The target was a bulb-type lectin domain-containing protein from Marasmiineae: MFLKQLLCVTALLASALSQSFVYPYGDELPENGALERGYGLISPSGAVTFGLTESGDLLLSALGKTLWSVTGTDASFVIMQPDGNLVAYTAQFVPVWFTNTVGNDHPYNLLCQDDGNLVLYEGGNIPVWYTNTAGQVP

Our starting binder was this nanobody: EVQLVESGGGLVQPGRSLTLSCAASGFTHPIIVMGWYRQAPGKQRELVAAILDDRTNYADSVKGRFTISRDNAKNSIYLQMNSLRPEDTALYYCAARDSKDLSRDYWGQGTQVTVSS

In silico complex, binder last:
């Protein structure tokens, strides 16, 4: 009903509206944390969101603006693996996208930041992968 | 050397149970996914059950009858097969995927399960 109503009002506005996710982890995906379709991370201010859409897309947005995305996959969940790799899998555990950040300097965590960047940290403070979207919050 | 060794296969009557085991050794990188596949004569190999961390996936044909479990300390997985049917007759393979190469699965030699009266 709700999404259907938004689509009926404006196609252009629907494409500009923030994707709404469930945020069980707040702004941080810890080792072994996973986001299924409809689940995401939200920055401390609430301005930046990251998540896996119902169509299987990875989506980073700020205030309705898409900052970064991975589209065209059949991803069912994305998981912060304890080996340091962030991997999107199908329901059959086929990897369809990953950061390729395997390492040994624990912990690994993914942070959705107020500056607009999505960052994978090694050892709690060393960025080893990021979307490079800092400063893009409208 | 990477090895996956299955055990527990055999001949059983319909309606009975078997437990398959698979022990992995020789992996130098963390094992991410382990699973059971099966191949009946003249058919393609099909997924039976797989486990990734605490997530499981089952073929529709075995849901409610088969249960996969994993002992990370032993790098082993198990398949509890209840209410066996003749169509479960197949060579059952253990498979694993490590963190080194997500596109490569390692395979065991298989263990035969035969369900007949």
């Amino acid at each position: 009903m709700f999404l259907k109503q938004l689509l009926c009002v404006t196609a252009l506005l629907a494409s500009a509206l923030s994707q709404s996710f469930v945020y069980p982890y707040g702004d941080e995906l810890p080792e072994n944390g996973a986001l299924e379709r409809g689940y995401g991370l939200i920055s401390p201010s609430g301005a930046v969101t990251f998540g896996l859409t119902e169509s299987g897309d990875l989506l980073l947005s700020a205030l309705g603006k898409t900052l970064w995305s991975v589209t065209g996959t059949d991803a069912s969940f994305v998981i912060m693996q304890p080996d340091g790799n962030l991997v999107a899998y199908t329901a059959q555990f086929v990897p369809v996208w990953f950061t390729n950040t395997v390492g040994n300097d624990h912990p690994y965590n993914l942070l959705c930041q107020d500056d607009g960047n999505l960052v994978l940290y090694e050892g709690g403070n060393i960025p080893v992968w990021y979307t490079n979207t800092a400063g893009q919050v409208p | 050397e990477v090895q996956l060794v299955e055990s527990g296969g055999g001949l059983v009557q319909p309606g009975r149970s078997l437990t398959l085991s698979c022990a992995a050794s020789g992996f130098t990188h963390p094992i991410i996914v382990m699973g059971w596949y099966r191949q009946a004569p003249g058919k393609q190999r099909e997924l039976v059950a797989a486990i990734l961390d605490d997530r499981t996936n089952y073929a529709d044909s075995v849901k409610g009858r088969f249960t996969i479990s994993r002992d990370n300390a032993k790098n082993s997985i198990y398949l509890q097969m209840n209410s066996l049917r003749p169509e479960d007759t197949a060579l059952y393979y253990c498979a694993a995927r490590d963190s080194k190469d997500l596109s490569r699965d390692y395979w065991g030699q298989g263990t035969q399960v035969t369900v007949s009266s």

The site combined target strands, carrying Glu36, Phe77, Tyr89 and Phe98, with loops, carrying Asp83 and the stretch from Ala91 to Pro95. At the start, the nanobody's Val33 in CDR1 and Ala50, Leu52, Arg55 and Asn57 in CDR2 gathered around target Phe93. From CDR3, Leu102 lay against target Val87, Pro95 and Phe98.

Numbering ran sequentially along each chain, with no antibody scheme. Each design was made from the best so far, which I'll call the template. Every structure and outcome here was a computed prediction, with nothing measured in a lab.

## Design 1: T56K

We began with T56K, at a CDR2 threonine that only grazed target Phe93. The mutant was predicted to be affinity-neutral, and the starting nanobody remained the template. Lysine grazed the same ring, so the added charge probably sat too far out to matter.

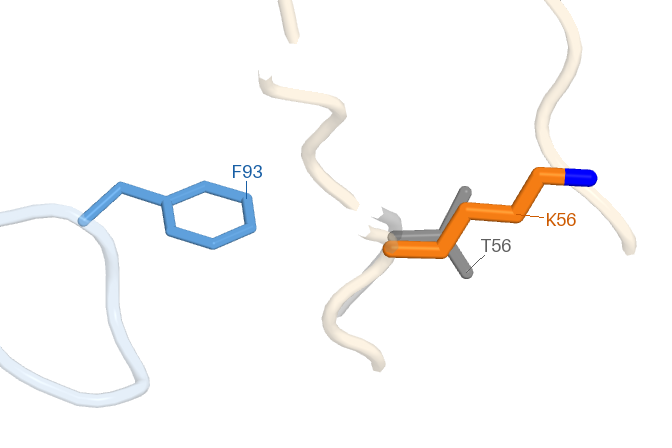
T56K beside target Phe93, with the old side chain in gray, the new one in orange and the target in blue. Only one of the repeated predictions is pictured each time, with dashes for its possible hydrogen bonds; a bond that most other predictions lack is treated as absent in the text.

## Design 2: S103R

S103R replaced a CDR3 serine that had no consistent contact with the target. Predicted engagement improved, and this became the template. Arg103 rested against target Phe98, plausibly because its long side chain and flat guanidinium group could reach a ring that serine could not. Elsewhere, the binder's framework Leu47 met target Gln92, while binder Arg55 lost its packing against target Glu36.

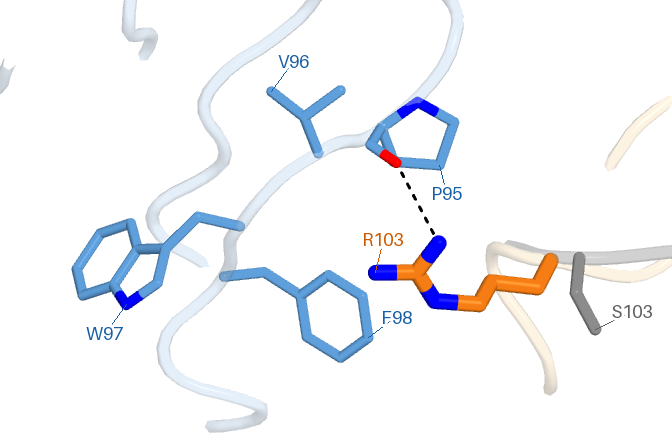
S103R with target Pro95, Val96, Trp97 and Phe98.

## Design 3: N57Y

In CDR2, Asn57 lay against target Phe93 and hydrogen-bonded to the backbone of target Ala91. With N57Y, what we saw was tighter predicted binding, and the change was kept. Tyrosine gave up the hydrogen bond but covered both Gln92 and Phe93 on the target. A broad ring against this loop was apparently worth the trade.

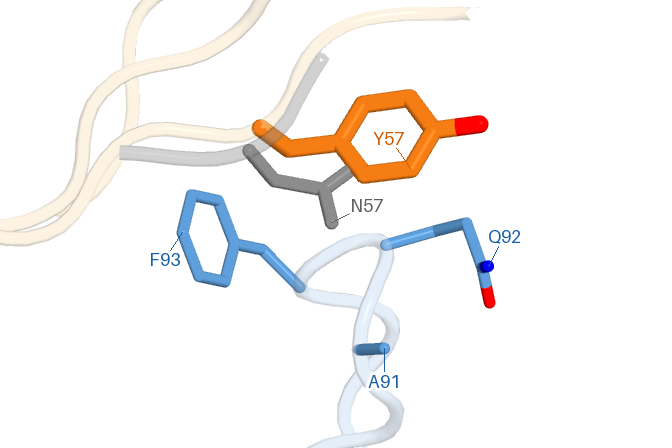
N57Y with target Ala91, Gln92 and Phe93.

## Design 4: I51L

I51L altered a CDR2 isoleucine that just brushed target Phe93. The modeled complex held together about as before, and the template kept Ile51. Leucine made the same marginal contact, suggesting that the target sensed little difference between these hydrophobic isomers.

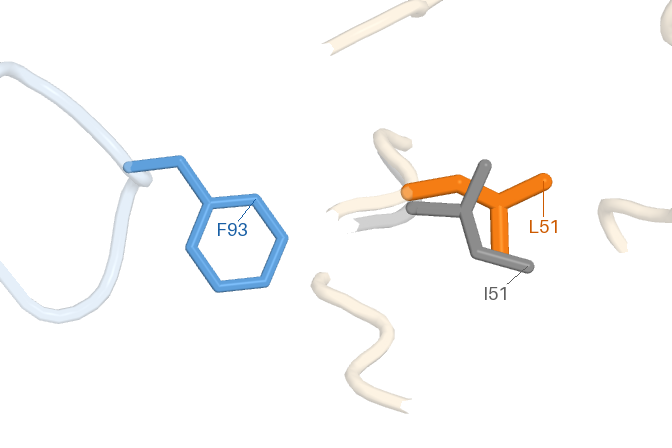
I51L beside target Phe93.

## Design 5: L102I

Next came L102I, at the CDR3 leucine lying on target Val87, Pro95 and Phe98. Following this change, predicted binding was enhanced, and Ile102 joined the template. It touched the same target residues, so the contacts alone did not explain the gain. Branching nearer the backbone may have suited this hydrophobic patch or steadied the binder's loop.

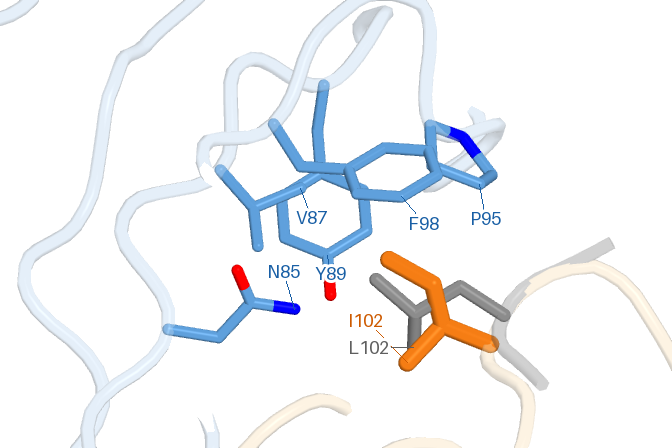
L102I with target Val87, Tyr89, Pro95 and Phe98.

## Design 6: H29F/Y57T/I102L/R103W

Before H29F/Y57T/I102L/R103W, His29 in CDR1 had no lasting target contact. Binder Tyr57 covered target Gln92 and Phe93, Ile102 occupied the hydrophobic patch, and Arg103 met target Phe98. When the combination was modeled, the complex was destabilized, and the template stood.

Phe29 found no partner, Thr57 kept tyrosine's partners and regained the bond to target Ala91, Leu102 stayed on the patch, and Trp103 reached target Pro95 as well as Phe98. Nothing there explained the loss. Undoing L102I may have contributed, but the changes could not be separated.

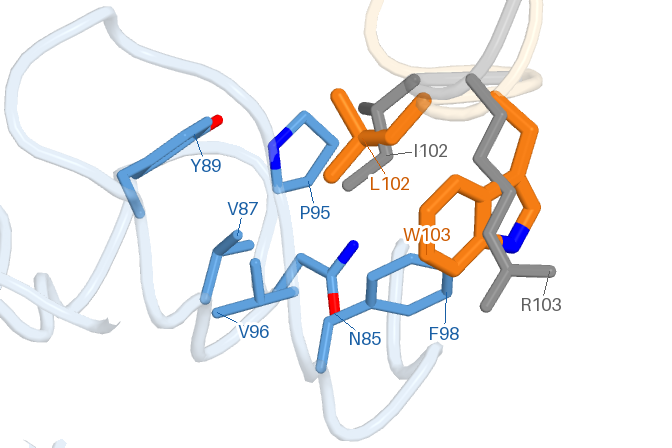
I102L/R103W with target Val87, Tyr89, Pro95 and Phe98.

## Design 7: I32L

I32L changed a CDR1 isoleucine that by now only skimmed target Gln81, Asp83 and Tyr89. The prediction classed it as affinity-neutral, so it was not kept. Leucine skimmed the same residues, and presumably neither isomer offered much to this fairly polar edge.

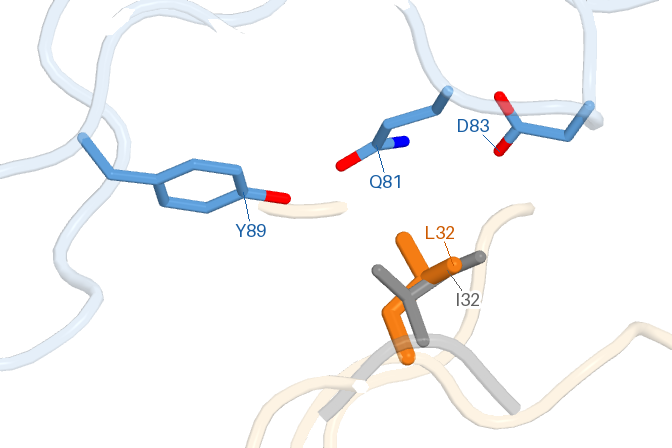
I32L with target Gln81, Asp83 and Tyr89.

## Design 8: L52D

L52D replaced the CDR2 leucine nestled against target Tyr89 and Phe93. Computed engagement was reduced relative to the template, which kept Leu52. Aspartate held on to Phe93 but lost Tyr89, although binder Ile32 gained target Asp83 and binder Ile102 picked up Tyr89. A short, charged side chain was probably a poor match for these rings, since burying it would strip away water without supplying a countercharge.

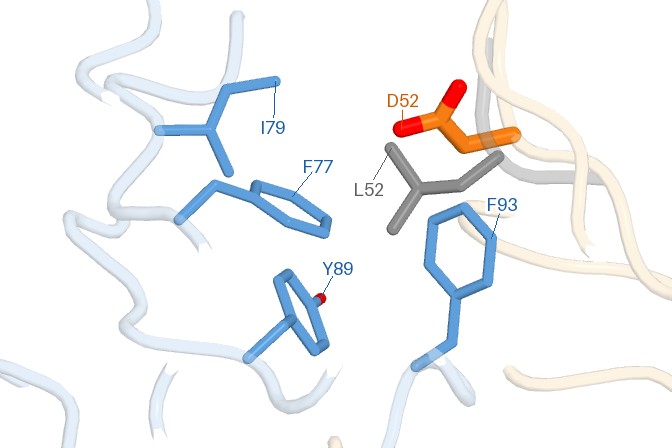
L52D with target Phe77, Ile79, Tyr89 and Phe93.

## Design 9: I51P

I51P took us back to the isoleucine at the fringe of target Phe93. Here we saw far looser predicted binding, and the change was dropped. The nanobody could not be placed reliably, leaving no contacts to interpret. Since leucine had been tolerated, the likely trouble was the backbone: proline lacks an amide hydrogen and could have distorted the strand between binder Ala50 and Leu52.

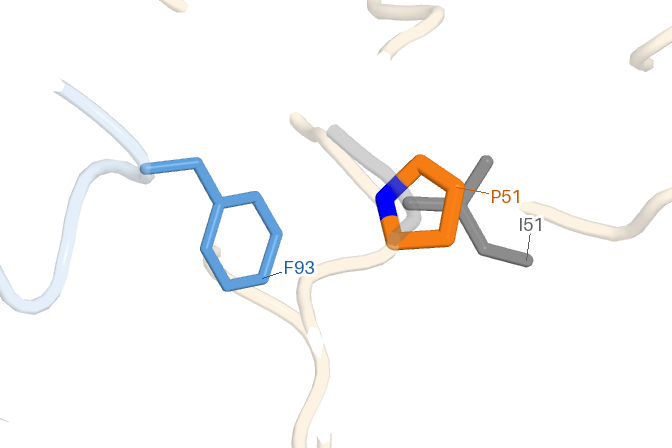
I51P, laid onto the template's pose, beside target Phe93.

## Design 10: L52I

L52I moved the branch point of the binder leucine that touched target Tyr89 and Phe93. Owing to this change, the modeled complex weakened, and Leu52 stayed. Isoleucine retained both partners, while binder Ile32 and Tyr57 gained target Asp83 and Ala91, respectively, so the contacts gave no clear cause. Together with L52D, this suggested that the position needed leucine's shape as well as its hydrophobicity.

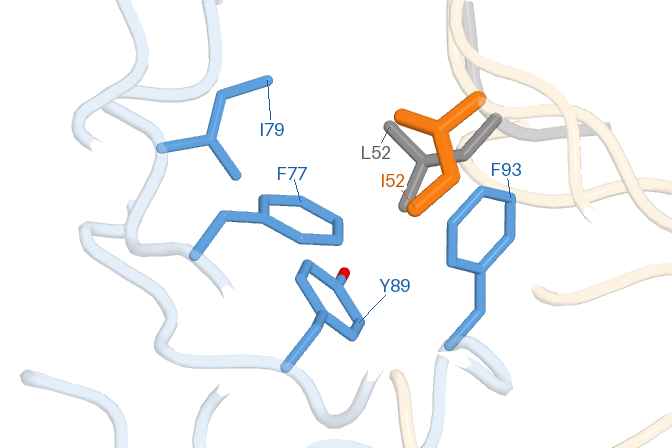
L52I with target Phe77, Ile79, Tyr89 and Phe93.

## Design 11: I32L/R97M/I102L/R103G

Going into I32L/R97M/I102L/R103G, Arg97 in CDR3 hydrogen-bonded to the backbone of target Phe93. Binder Ile32 skimmed the polar edge, Ile102 lay on the hydrophobic patch, and Arg103 met target Phe98. Following these changes, predicted binding was greatly reduced, and none was kept.

Leu32 settled against target Gln81, and Met97 exchanged the hydrogen bond for contact with target Pro95. Leu102 lost Pro95, Gly103 only grazed it and left Phe98, and binder Leu52 gained target Phe77. I would suspect a loosened CDR3, perhaps worsened by glycine's flexibility, without blaming any single change.

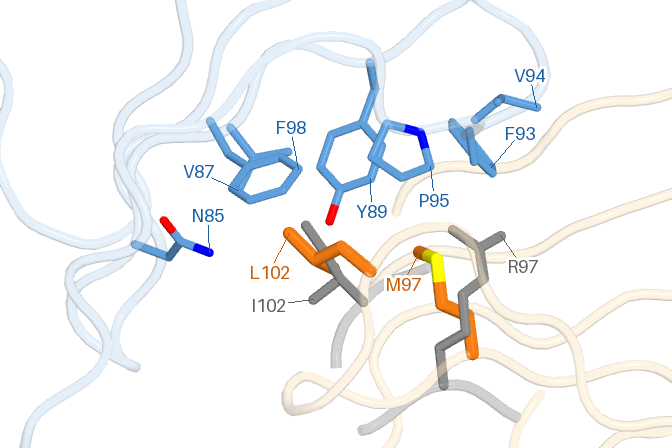
R97M/I102L with target Val87, Phe93, Pro95 and Phe98.

## Design 12: A50Y

Ala50 in CDR2 sat directly against target Phe93. When A50Y was modeled, the complex was strongly destabilized, and the template kept alanine. Tyrosine still touched Phe93, but binder Arg55 lost its hold on that ring, while binder Ile32 gained target Asp83. The large side chain probably crowded the space that alanine had left for Phe93.

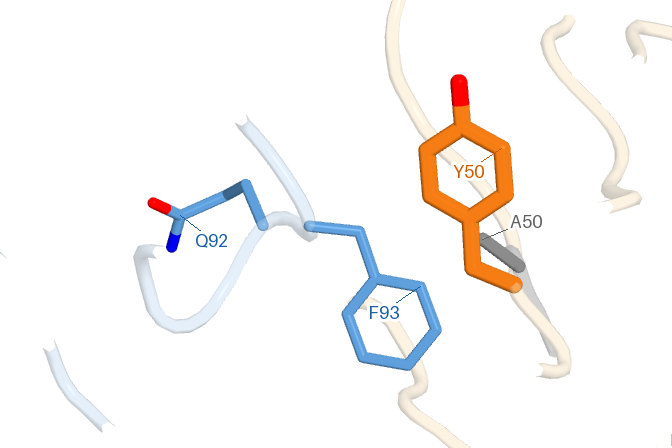
A50Y with target Gln92 and Phe93.

## Design 13: T56E

T56E put a negative charge where the binder's threonine lightly brushed target Phe93. The computed classification was affinity-neutral, and Thr56 remained. Glutamate was just as peripheral. With either charge tolerated, this side chain most likely faced solvent.

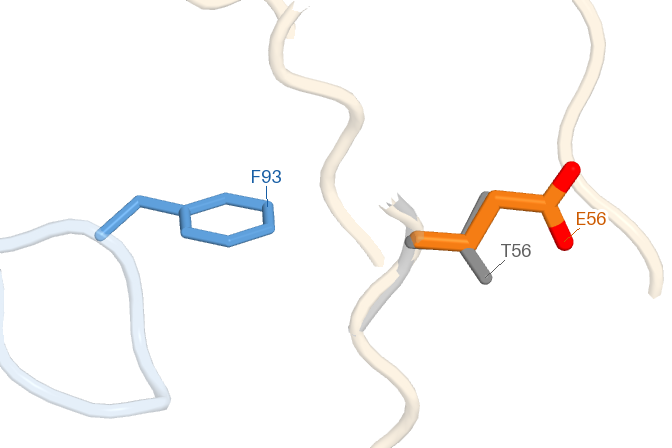
T56E beside target Phe93.

## Design 14: H29Y/I51V/D53A/D105K

In H29Y/I51V/D53A/D105K, the original His29 and CDR3 Asp105 had no stable target contact, while Ile51 and Asp53 in CDR2 grazed target Phe93 and Asn32, respectively. Predicted engagement improved, and the whole set entered the template.

Val51 still grazed Phe93, and Tyr29, Ala53 and Lys105 had no regular partners. Binder Arg97 traded its backbone hydrogen bond for packing against target Pro95, and binder Ile102 lost target Val87. These contacts did not account for the gain. Reduced negative charge or subtly shifted loops might have, but no change was tested alone.

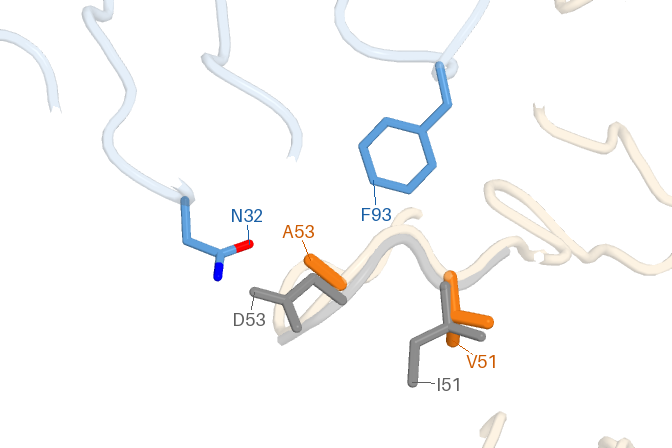
I51V/D53A with target Asn32 and Phe93.

## Design 15: V33F/L52F/T56S/R103L

V33F/L52F/T56S/R103L replaced binder Val33 on target Phe93, Leu52 on target Tyr89 and Phe93, the peripheral Thr56, and Arg103 on target Phe98. What we saw was much looser predicted binding, and the template stayed as it was. No trustworthy arrangement of the complex emerged. The added phenylalanines may have overfilled the space around Phe93, though losing Arg103 could also have mattered.

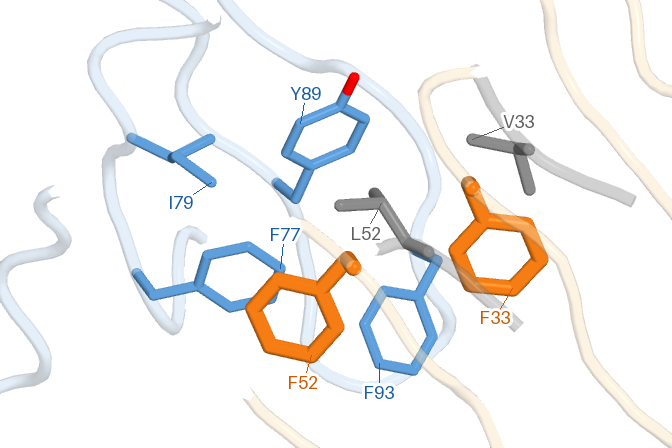
V33F/L52F with target Phe77, Ile79, Tyr89 and Phe93.

## What this target wanted

The best overall was design 14, carrying H29Y/I51V/D53A/N57Y/L102I/S103R/D105K: EVQLVESGGGLVQPGRSLTLSCAASGFTYPIIVMGWYRQAPGKQRELVAAVLADRTYYADSVKGRFTISRDNAKNSIYLQMNSLRPEDTALYYCAARDSKDIRRKYWGQGTQVTVSS

It was predicted to bind far better than the starting nanobody, and its interface was modeled with confidence.

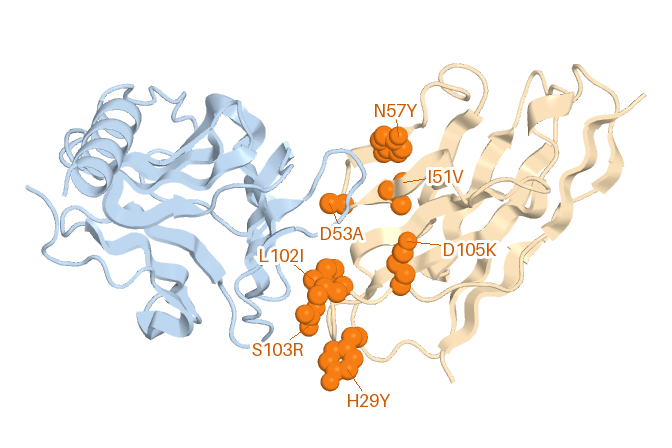
The final complex, with the target in pale blue, the binder in pale orange and side chains that differ from the start as orange spheres.

So what should you take away? The predictions favored a close-fitting cradle for target Phe93, built from binder Val33, a small Ala50, Leu52, Arg55 and an aromatic Tyr57. Leu52 also met target Tyr89, Tyr57 and Leu47 met target Gln92, and Arg55 lay on target Phe77 while forming a salt bridge with target Glu36.

In CDR3, they favored isoleucine over leucine at 102, against target Tyr89, Pro95 and Phe98, and a long arginine at 103 reaching Phe98. Binder Arg97 on target Pro95 and Ser99 on target Asp83 completed the interface. The changes at 29, 51, 53 and 105 earned support only as a group.

The predictions were indifferent to charge at binder position 56 and to leucine at 32 or 51. They argued against bulk at 50, proline at 51, aspartate or even isoleucine at 52, and the combined replacements tried at the main contacts.